# Nanobody mutations against chlorophyllide reductase

The target is chlorophyllide reductase from Hyphomicrobiales, possibly a single domain of it.

Target sequence: MPFFHRKTALAIVGAAATLMQPFAATALPSTAKGQISVGQVMEMIEKADSSPTARQTLVAYVAGVGEAAGVMVDTIGNGGSRIVSCKNAFRLDTGSVRAALKTGAPRQSTWSETPATPLIVADMVKRAGCRIKN

Starting nanobody, numbered sequentially: QVQLVESGGGLVQAEGSLRLSCLVSGDTFYFVWMGWYRQAPGKQREFVARILSPDYTYYADSVRGRFTISKDNSKKTLYLQMGSLQPEDTAVYYCRLESDEDYWGQGTQVTVSS

The predicted pose of the binder on its target:
Amino acid sequence: MPFFHRKTALAIVGAAATLMQPFAATALPSTAKGQISVGQVMEMIEKADSSPTARQTLVAYVAGVGEAAGVMVDTIGNGGSRIVSCKNAFRLDTGSVRAALKTGAPRQSTWSETPATPLIVADMVKRAGCRIKN
Amino acid sequence: QVQLVESGGGLVQAEGSLRLSCLVSGDTFYFVWMGWYRQAPGKQREFVARILSPDYTYYADSVRGRFTISKDNSKKTLYLQMGSLQPEDTAVYYCRLESDEDYWGQGTQVTVSS
Repeated sequence: MPFFHRKTALAIVGAAATLMQPFAATALPSTAKGQISVGQVMEMIEKADSSPTARQTLVAYVAGVGEAAGVMVDTIGNGGSRIVSCKNAFRLDTGSVRAALKTGAPRQSTWSETPATPLIVADMVKRAGCRIKN
Repeated sequence: QVQLVESGGGLVQAEGSLRLSCLVSGDTFYFVWMGWYRQAPGKQREFVARILSPDYTYYADSVRGRFTISKDNSKKTLYLQMGSLQPEDTAVYYCRLESDEDYWGQGTQVTVSS
């Protein structure tokens, strides 16, 4: 039995219930296109010390972003062309993520509609000194 | 070695329009913040607009609704479309690219006459 409660509180048998959510009851929304929002990431950062779920989610998200970017760069280089090269390894941590999001989305009122991942990646590749041969 | 070269400045009458261009040369990453800044005589350089991609554009309040920033990665060019120009927009306009190093162009003069 799924652990959904409350907002639709009694959907004990209805799988099609408009599930009001277990972990998302107070979570900030994704963007309209289903992208992870700046608001969601900032909430995970703020709650990481007091919520094991927020911490685990944040760590998985940050590691996934960094590892996927690394795979893409390595894959392009292994294809026999050095289209992308970087001076330094990719580095992501809570501080760099927070800074990137605040710089790229300075008005908190926009956070629920602003996709987070492009801002984090742009900052990461900037700090790594990445270049594309033309 | 990344270099930025602005063009498109000049003298224009109030309420007129100009389009500034900034050509990026050298090897750089396309997914970077770029922006326009301006400096009037005797004033500090001030932010005008910045762009990462079409979904991430920001403007100073003084130019919002009148100026449009864009970039064309295939032409390696950043643009500033300036409309409804006023004498207060008179300044040297600088292109900026925020890589691991901070690159600036030499600037292009915009003069708006009454």

All structures and binding effects described here are predicted, not measured.

## Trial 1

G26A with Y58R is predicted to bind far worse than the starting design, our first reference. No reliable pose emerges. G26 in CDR1 only grazes target N134, but Y58 in CDR2 lies against target G104 and P106 and hydrogen-bonds to the G104 backbone. Arginine may fit this spot poorly, with the target's positive R107 nearby.

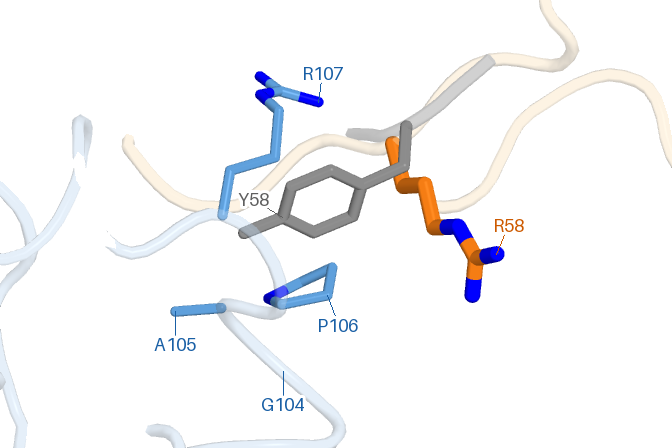
Y58R beside target G104, P106 and R107, with the old side chain gray, the new one orange and target residues blue. Dashes in these pictures mark polar contacts in a single prediction; the discussion ignores those that don't recur across predictions.

## Trial 2

D27G with E98M is predicted to be strongly deleterious, leaving the pose uncertain. D27 in CDR1 only brushes the target's tail, R131 to N134, whereas E98 in CDR3 forms a salt bridge with target K126. Uncharged methionine cannot replace that bridge, and glycine may also loosen CDR1.

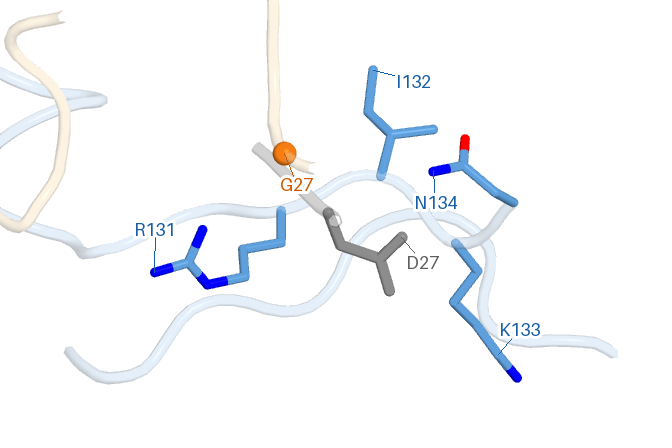
D27G alongside target residues R131 to N134.

## Trial 3

F29V with Y56R is predicted to impair binding severely. The nanobody has no dependable placement. In the reference, F29 rests on target V125, C130 and I132, while Y56 in CDR2 covers target T114, P115, P118 and L119. Both surfaces are largely nonpolar, so shrinking one ring to valine and replacing the other with a charge could each be costly.

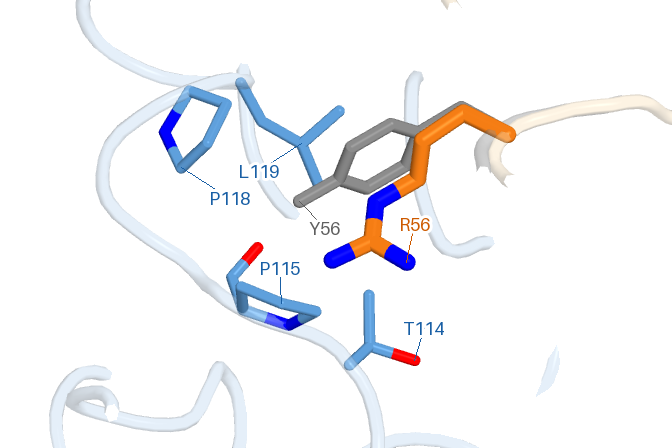
Y56R laid onto the reference pose, near target T114, P115, P118 and L119.

## Trial 4

The CDR3 pair S99D and D100Y is predicted to bind worse. D99 gains a salt bridge with target R131. Y100 lies against target K87, R127 and G129, but gives up the aspartate's salt bridge to K87 and backbone hydrogen bond to K126. Those losses plausibly outweigh the gain.

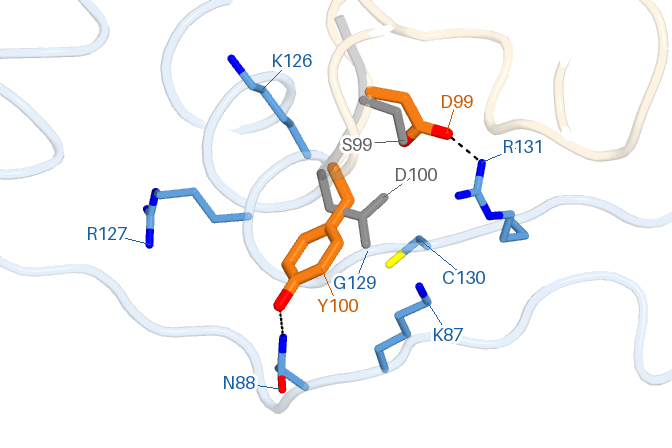
D100Y and S99D among target K87, K126, R127, G129 and R131.

## Trial 5

Y56N with S99A is predicted to be deleterious. N56 preserves the tyrosine's hydrogen bond to the target P115 backbone but no longer covers T114 or P118. A99, like serine, scarcely reaches target K126. The missing ring is the likelier cause, even though binder L52 picks up contact with P118 and L119.

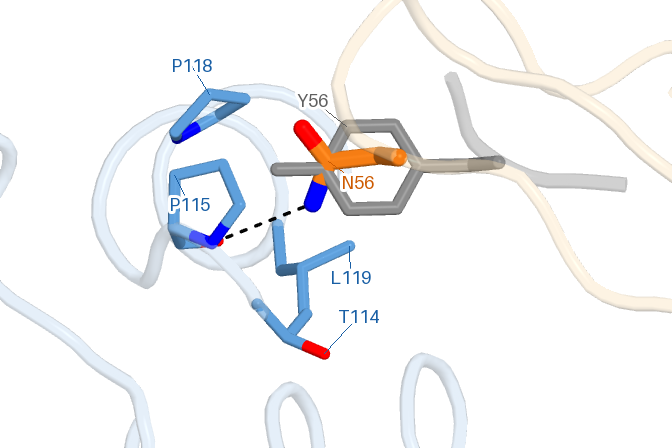
Y56N facing target T114, P115, P118 and L119.

## Trial 6

Y58H with D100E is predicted to be neutral, so the reference stays. Histidine reproduces the tyrosine's contacts with target G104 and P106. E100 keeps the salt bridge to target K87 but loses the backbone bond to K126. Binder E101 gains a bridge to K87 while E98 loses its bridge to K126, changes that may cancel.

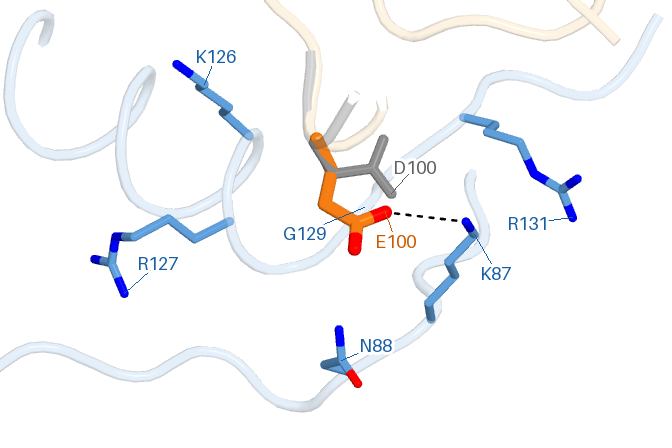
D100E near target K87, K126, G129 and R131.

## Trial 7

P54E with E98D is predicted to improve binding, and this variant becomes the reference. Position 54 in CDR2 has no lasting target contact before or after. D98 retains the salt bridge to target K126 with a shorter, less flexible side chain. Elsewhere, binder D27 gains a hydrogen bond to target N134, and Y56 stops packing against P115. These shifts do not clearly explain the gain.

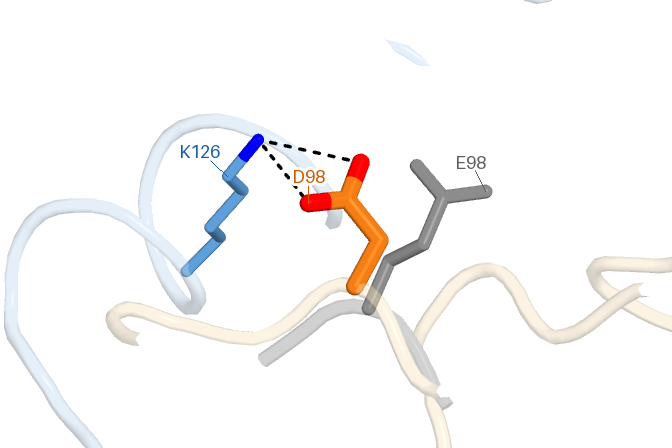
E98D opposite target K126.

## Trial 8

Predicted binding worsens with the CDR1 mutations Y30A and W33F. A30 still touches target I132, while F33 contacts target L119 and A122 instead of the tryptophan's partner, G104. Binder D27 also loses its hydrogen bonds to N134. The smaller side chains may let the loop settle less favorably.

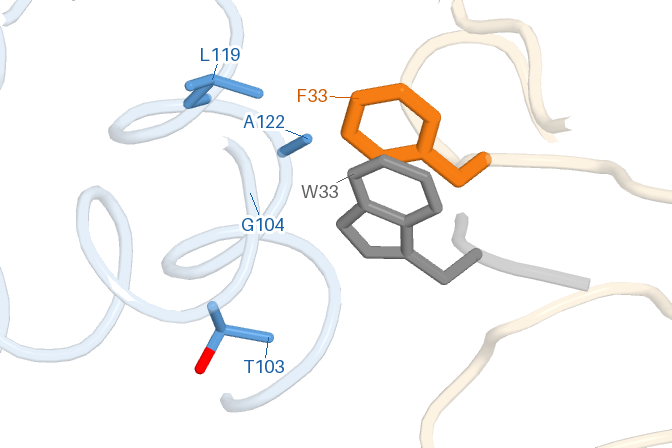
W33F among target T103, G104, L119 and A122.

## Trial 9

R50L with D98W is predicted to be highly deleterious. No convincing pose remains. In the reference, R50 in CDR2 hydrogen-bonds to the target T103 backbone, and D98 pairs with target K126. Leucine's side chain cannot donate that bond, and tryptophan puts neutral bulk where an acid meets lysine.

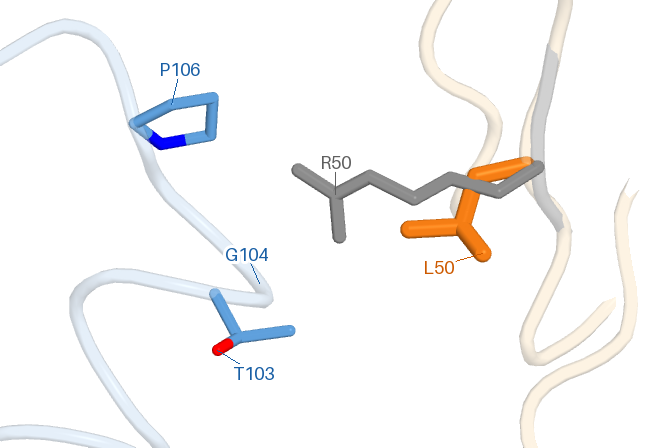
R50L laid onto the reference pose, near target T103, G104 and P106.

## Trial 10

Y56T with Y103S is predicted to impair binding. T56 merely skims target P115 and L119, losing the tyrosine's packing and its hydrogen bond. In CDR3, S103 drops Y103's hydrogen bond to target R131, and binder T28 also loses its backbone bond to I132. Both short replacements appear to lack the necessary reach.

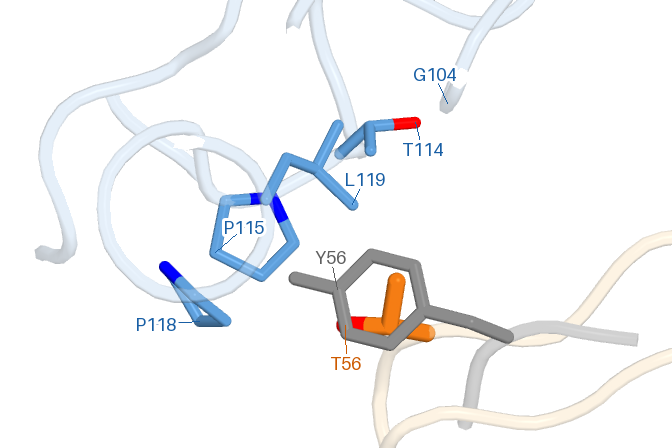
Y56T near target T114, P115, P118 and L119.

## Trial 11

A variant with Y56K and D98N is predicted to bind much worse, and its placement is unresolved. Lysine brings a charge to the largely nonpolar patch around target P118 and L119. Asparagine matches aspartate in size but cannot form the salt bridge to target K126. Either change could be responsible.

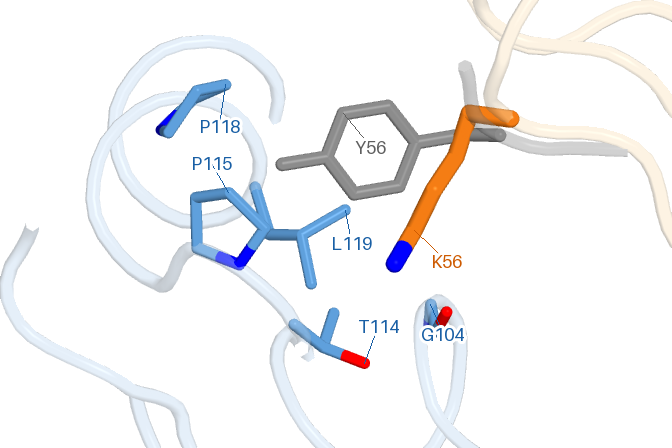
Y56K laid onto the reference pose, by target T114, P115, P118 and L119.

## Trial 12

T28I with S99D is predicted to be beneficial, giving a new reference. I28 in CDR1 keeps the backbone hydrogen bond to target I132, and D99 turns a glancing contact with target R131 into a salt bridge. Unlike in trial 4, D100 is retained, so the added acid may reinforce the existing charge pairs. Isoleucine's share of the gain is unknown.

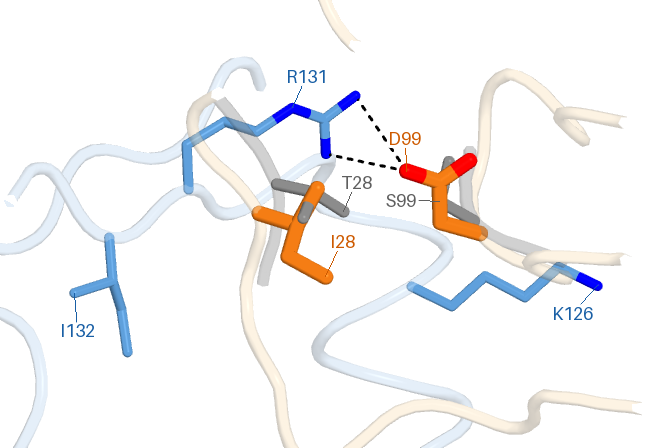
T28I and S99D with target K126, R131 and I132.

## Trial 13

D27E with L52P is predicted to impair binding sharply, with no trustworthy pose. In the reference, D27 hydrogen-bonds to target R131 and lies along I132 and K133, while L52 in CDR2 rests on target A122. Glutamate keeps the charge but adds length. Proline, the more drastic change, may distort CDR2.

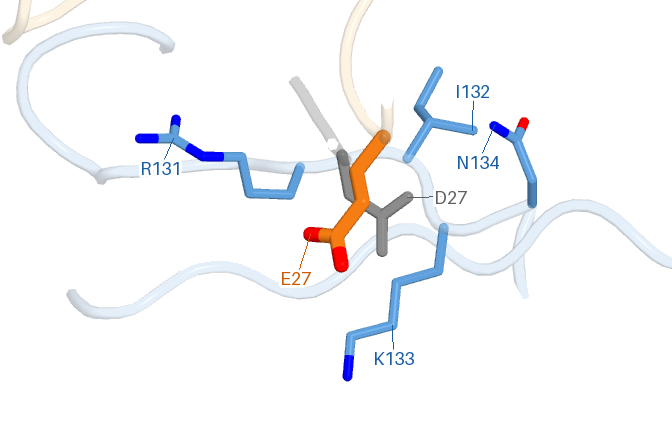
D27E beside target residues R131 to N134.

## Trial 14

F31W with E101P is predicted to bind far worse. In CDR1, W31 keeps the phenylalanine's packing on target P118 and A122, reaches V121 and hydrogen-bonds to the P118 backbone. In CDR3, however, P101 loses the salt bridge to target K87, and neighboring D100 loses its bridges to K87 and R131. Proline probably reshapes the loop, overwhelming any benefit from tryptophan.

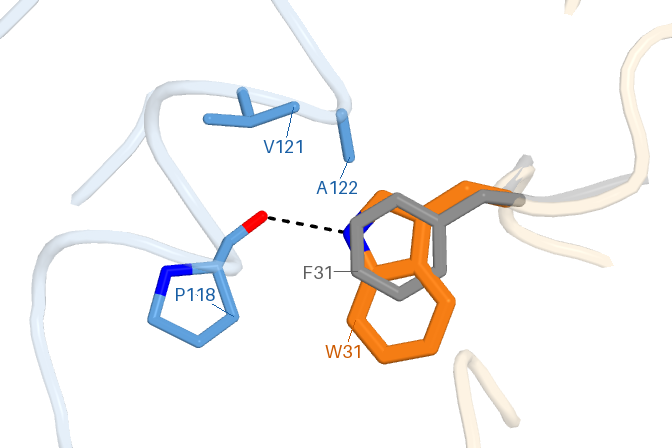
F31W against target P118, V121 and A122.

## Trial 15

G26P with Y56G is predicted to be severely deleterious. The complex has no well-defined pose. Glycine removes the whole side chain that covers target T114, P115, P118 and L119. Position 26 hardly meets the target, but proline there could strain the start of CDR1.

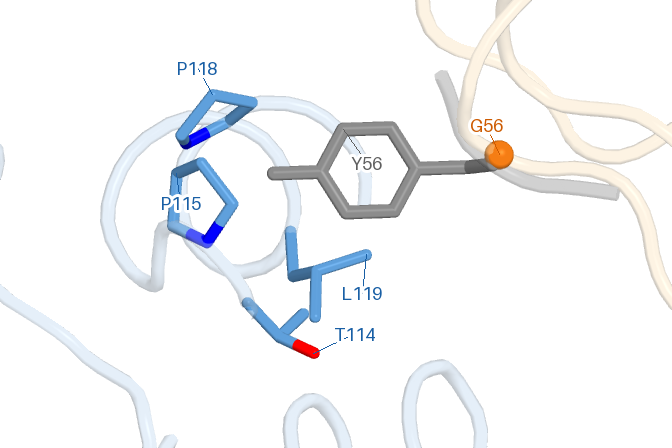
Y56G laid onto the reference pose, facing target T114, P115, P118 and L119.

## Trial 16

I28L with D100S is predicted to impair binding greatly. L28 loses the backbone hydrogen bond to target I132 and only brushes R131. S100 forfeits the salt bridges to target K87 and R131. Serine cannot supply the charge, and leucine may favor an extended backbone less than the β-branched threonine and isoleucine do.

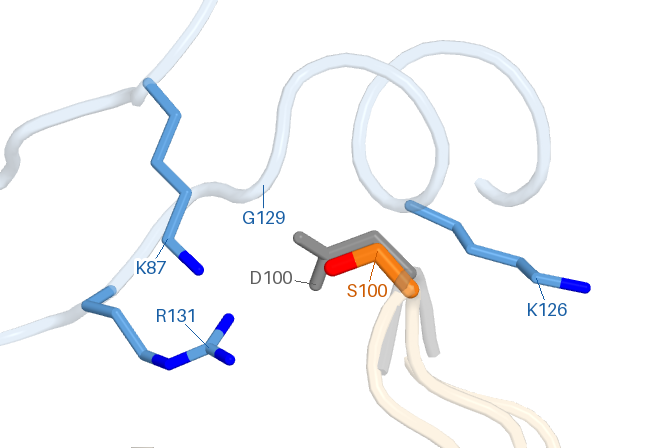
D100S near target K87, K126, G129 and R131.

## Trial 17

The CDR2 pair D55E and Y58H is predicted to bind better and is carried forward. The longer E55 just reaches target K33 and P115, where aspartate has no stable contact. H58 preserves the packing on target G104 and P106 and the hydrogen bond to G104. Weak attraction to K33 may help, but the contacts offer little explanation.

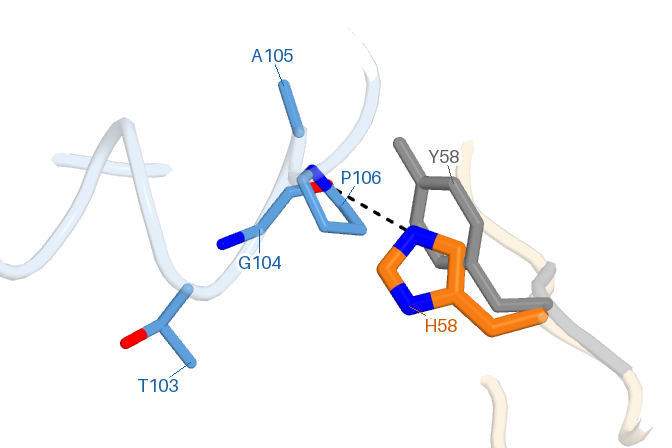
Y58H beside target T103, G104, A105 and P106.

## The resulting design

The trial 17 variant is the best overall, carrying T28I, P54E, D55E, Y58H, E98D and S99D. It is predicted to bind far better than the start, with a confidently modelled interface.

Final sequence: QVQLVESGGGLVQAEGSLRLSCLVSGDIFYFVWMGWYRQAPGKQREFVARILSEEYTHYADSVRGRFTISKDNSKKTLYLQMGSLQPEDTAVYYCRLDDDEDYWGQGTQVTVSS

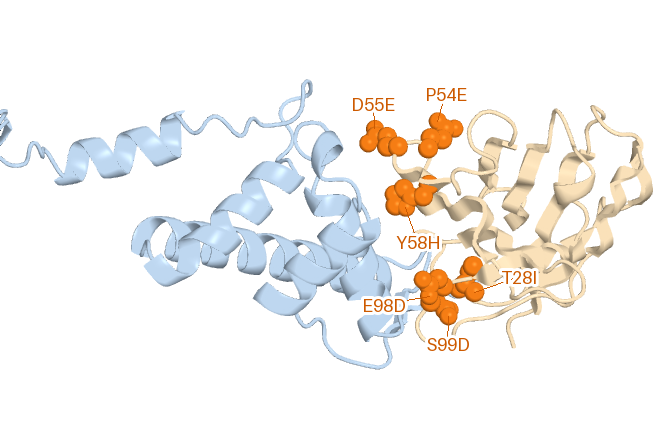
The final complex, with the target pale blue, the nanobody pale orange and side chains that differ from the start as orange spheres.

## What this target wants

Because mutations come in pairs, single-position preferences are inferences. The predictions favor an acidic CDR3 facing the target's basic residues: D98 against K126, D99 against R131, D100 against K87 and R131, and E101 against K87. Every variant that removes one of these acids fares worse.

They also favor keeping large side chains on the target's less polar surfaces. Binder Y56 covers the patch from T114 to L119, and every smaller or positively charged replacement tried accompanies a predicted loss. F29 rests on target V125, C130 and I132, F31 and L52 meet A122, and W33 meets G104.

Hydrogen bonds to the target backbone complete the interface: from a β-branched residue at binder position 28 to I132, from R50 to T103, and from histidine or tyrosine at 58 to G104. The predictions argue against new prolines at the loop positions tried, positive charges at 56 or 58, and trading a salt bridge for extra packing.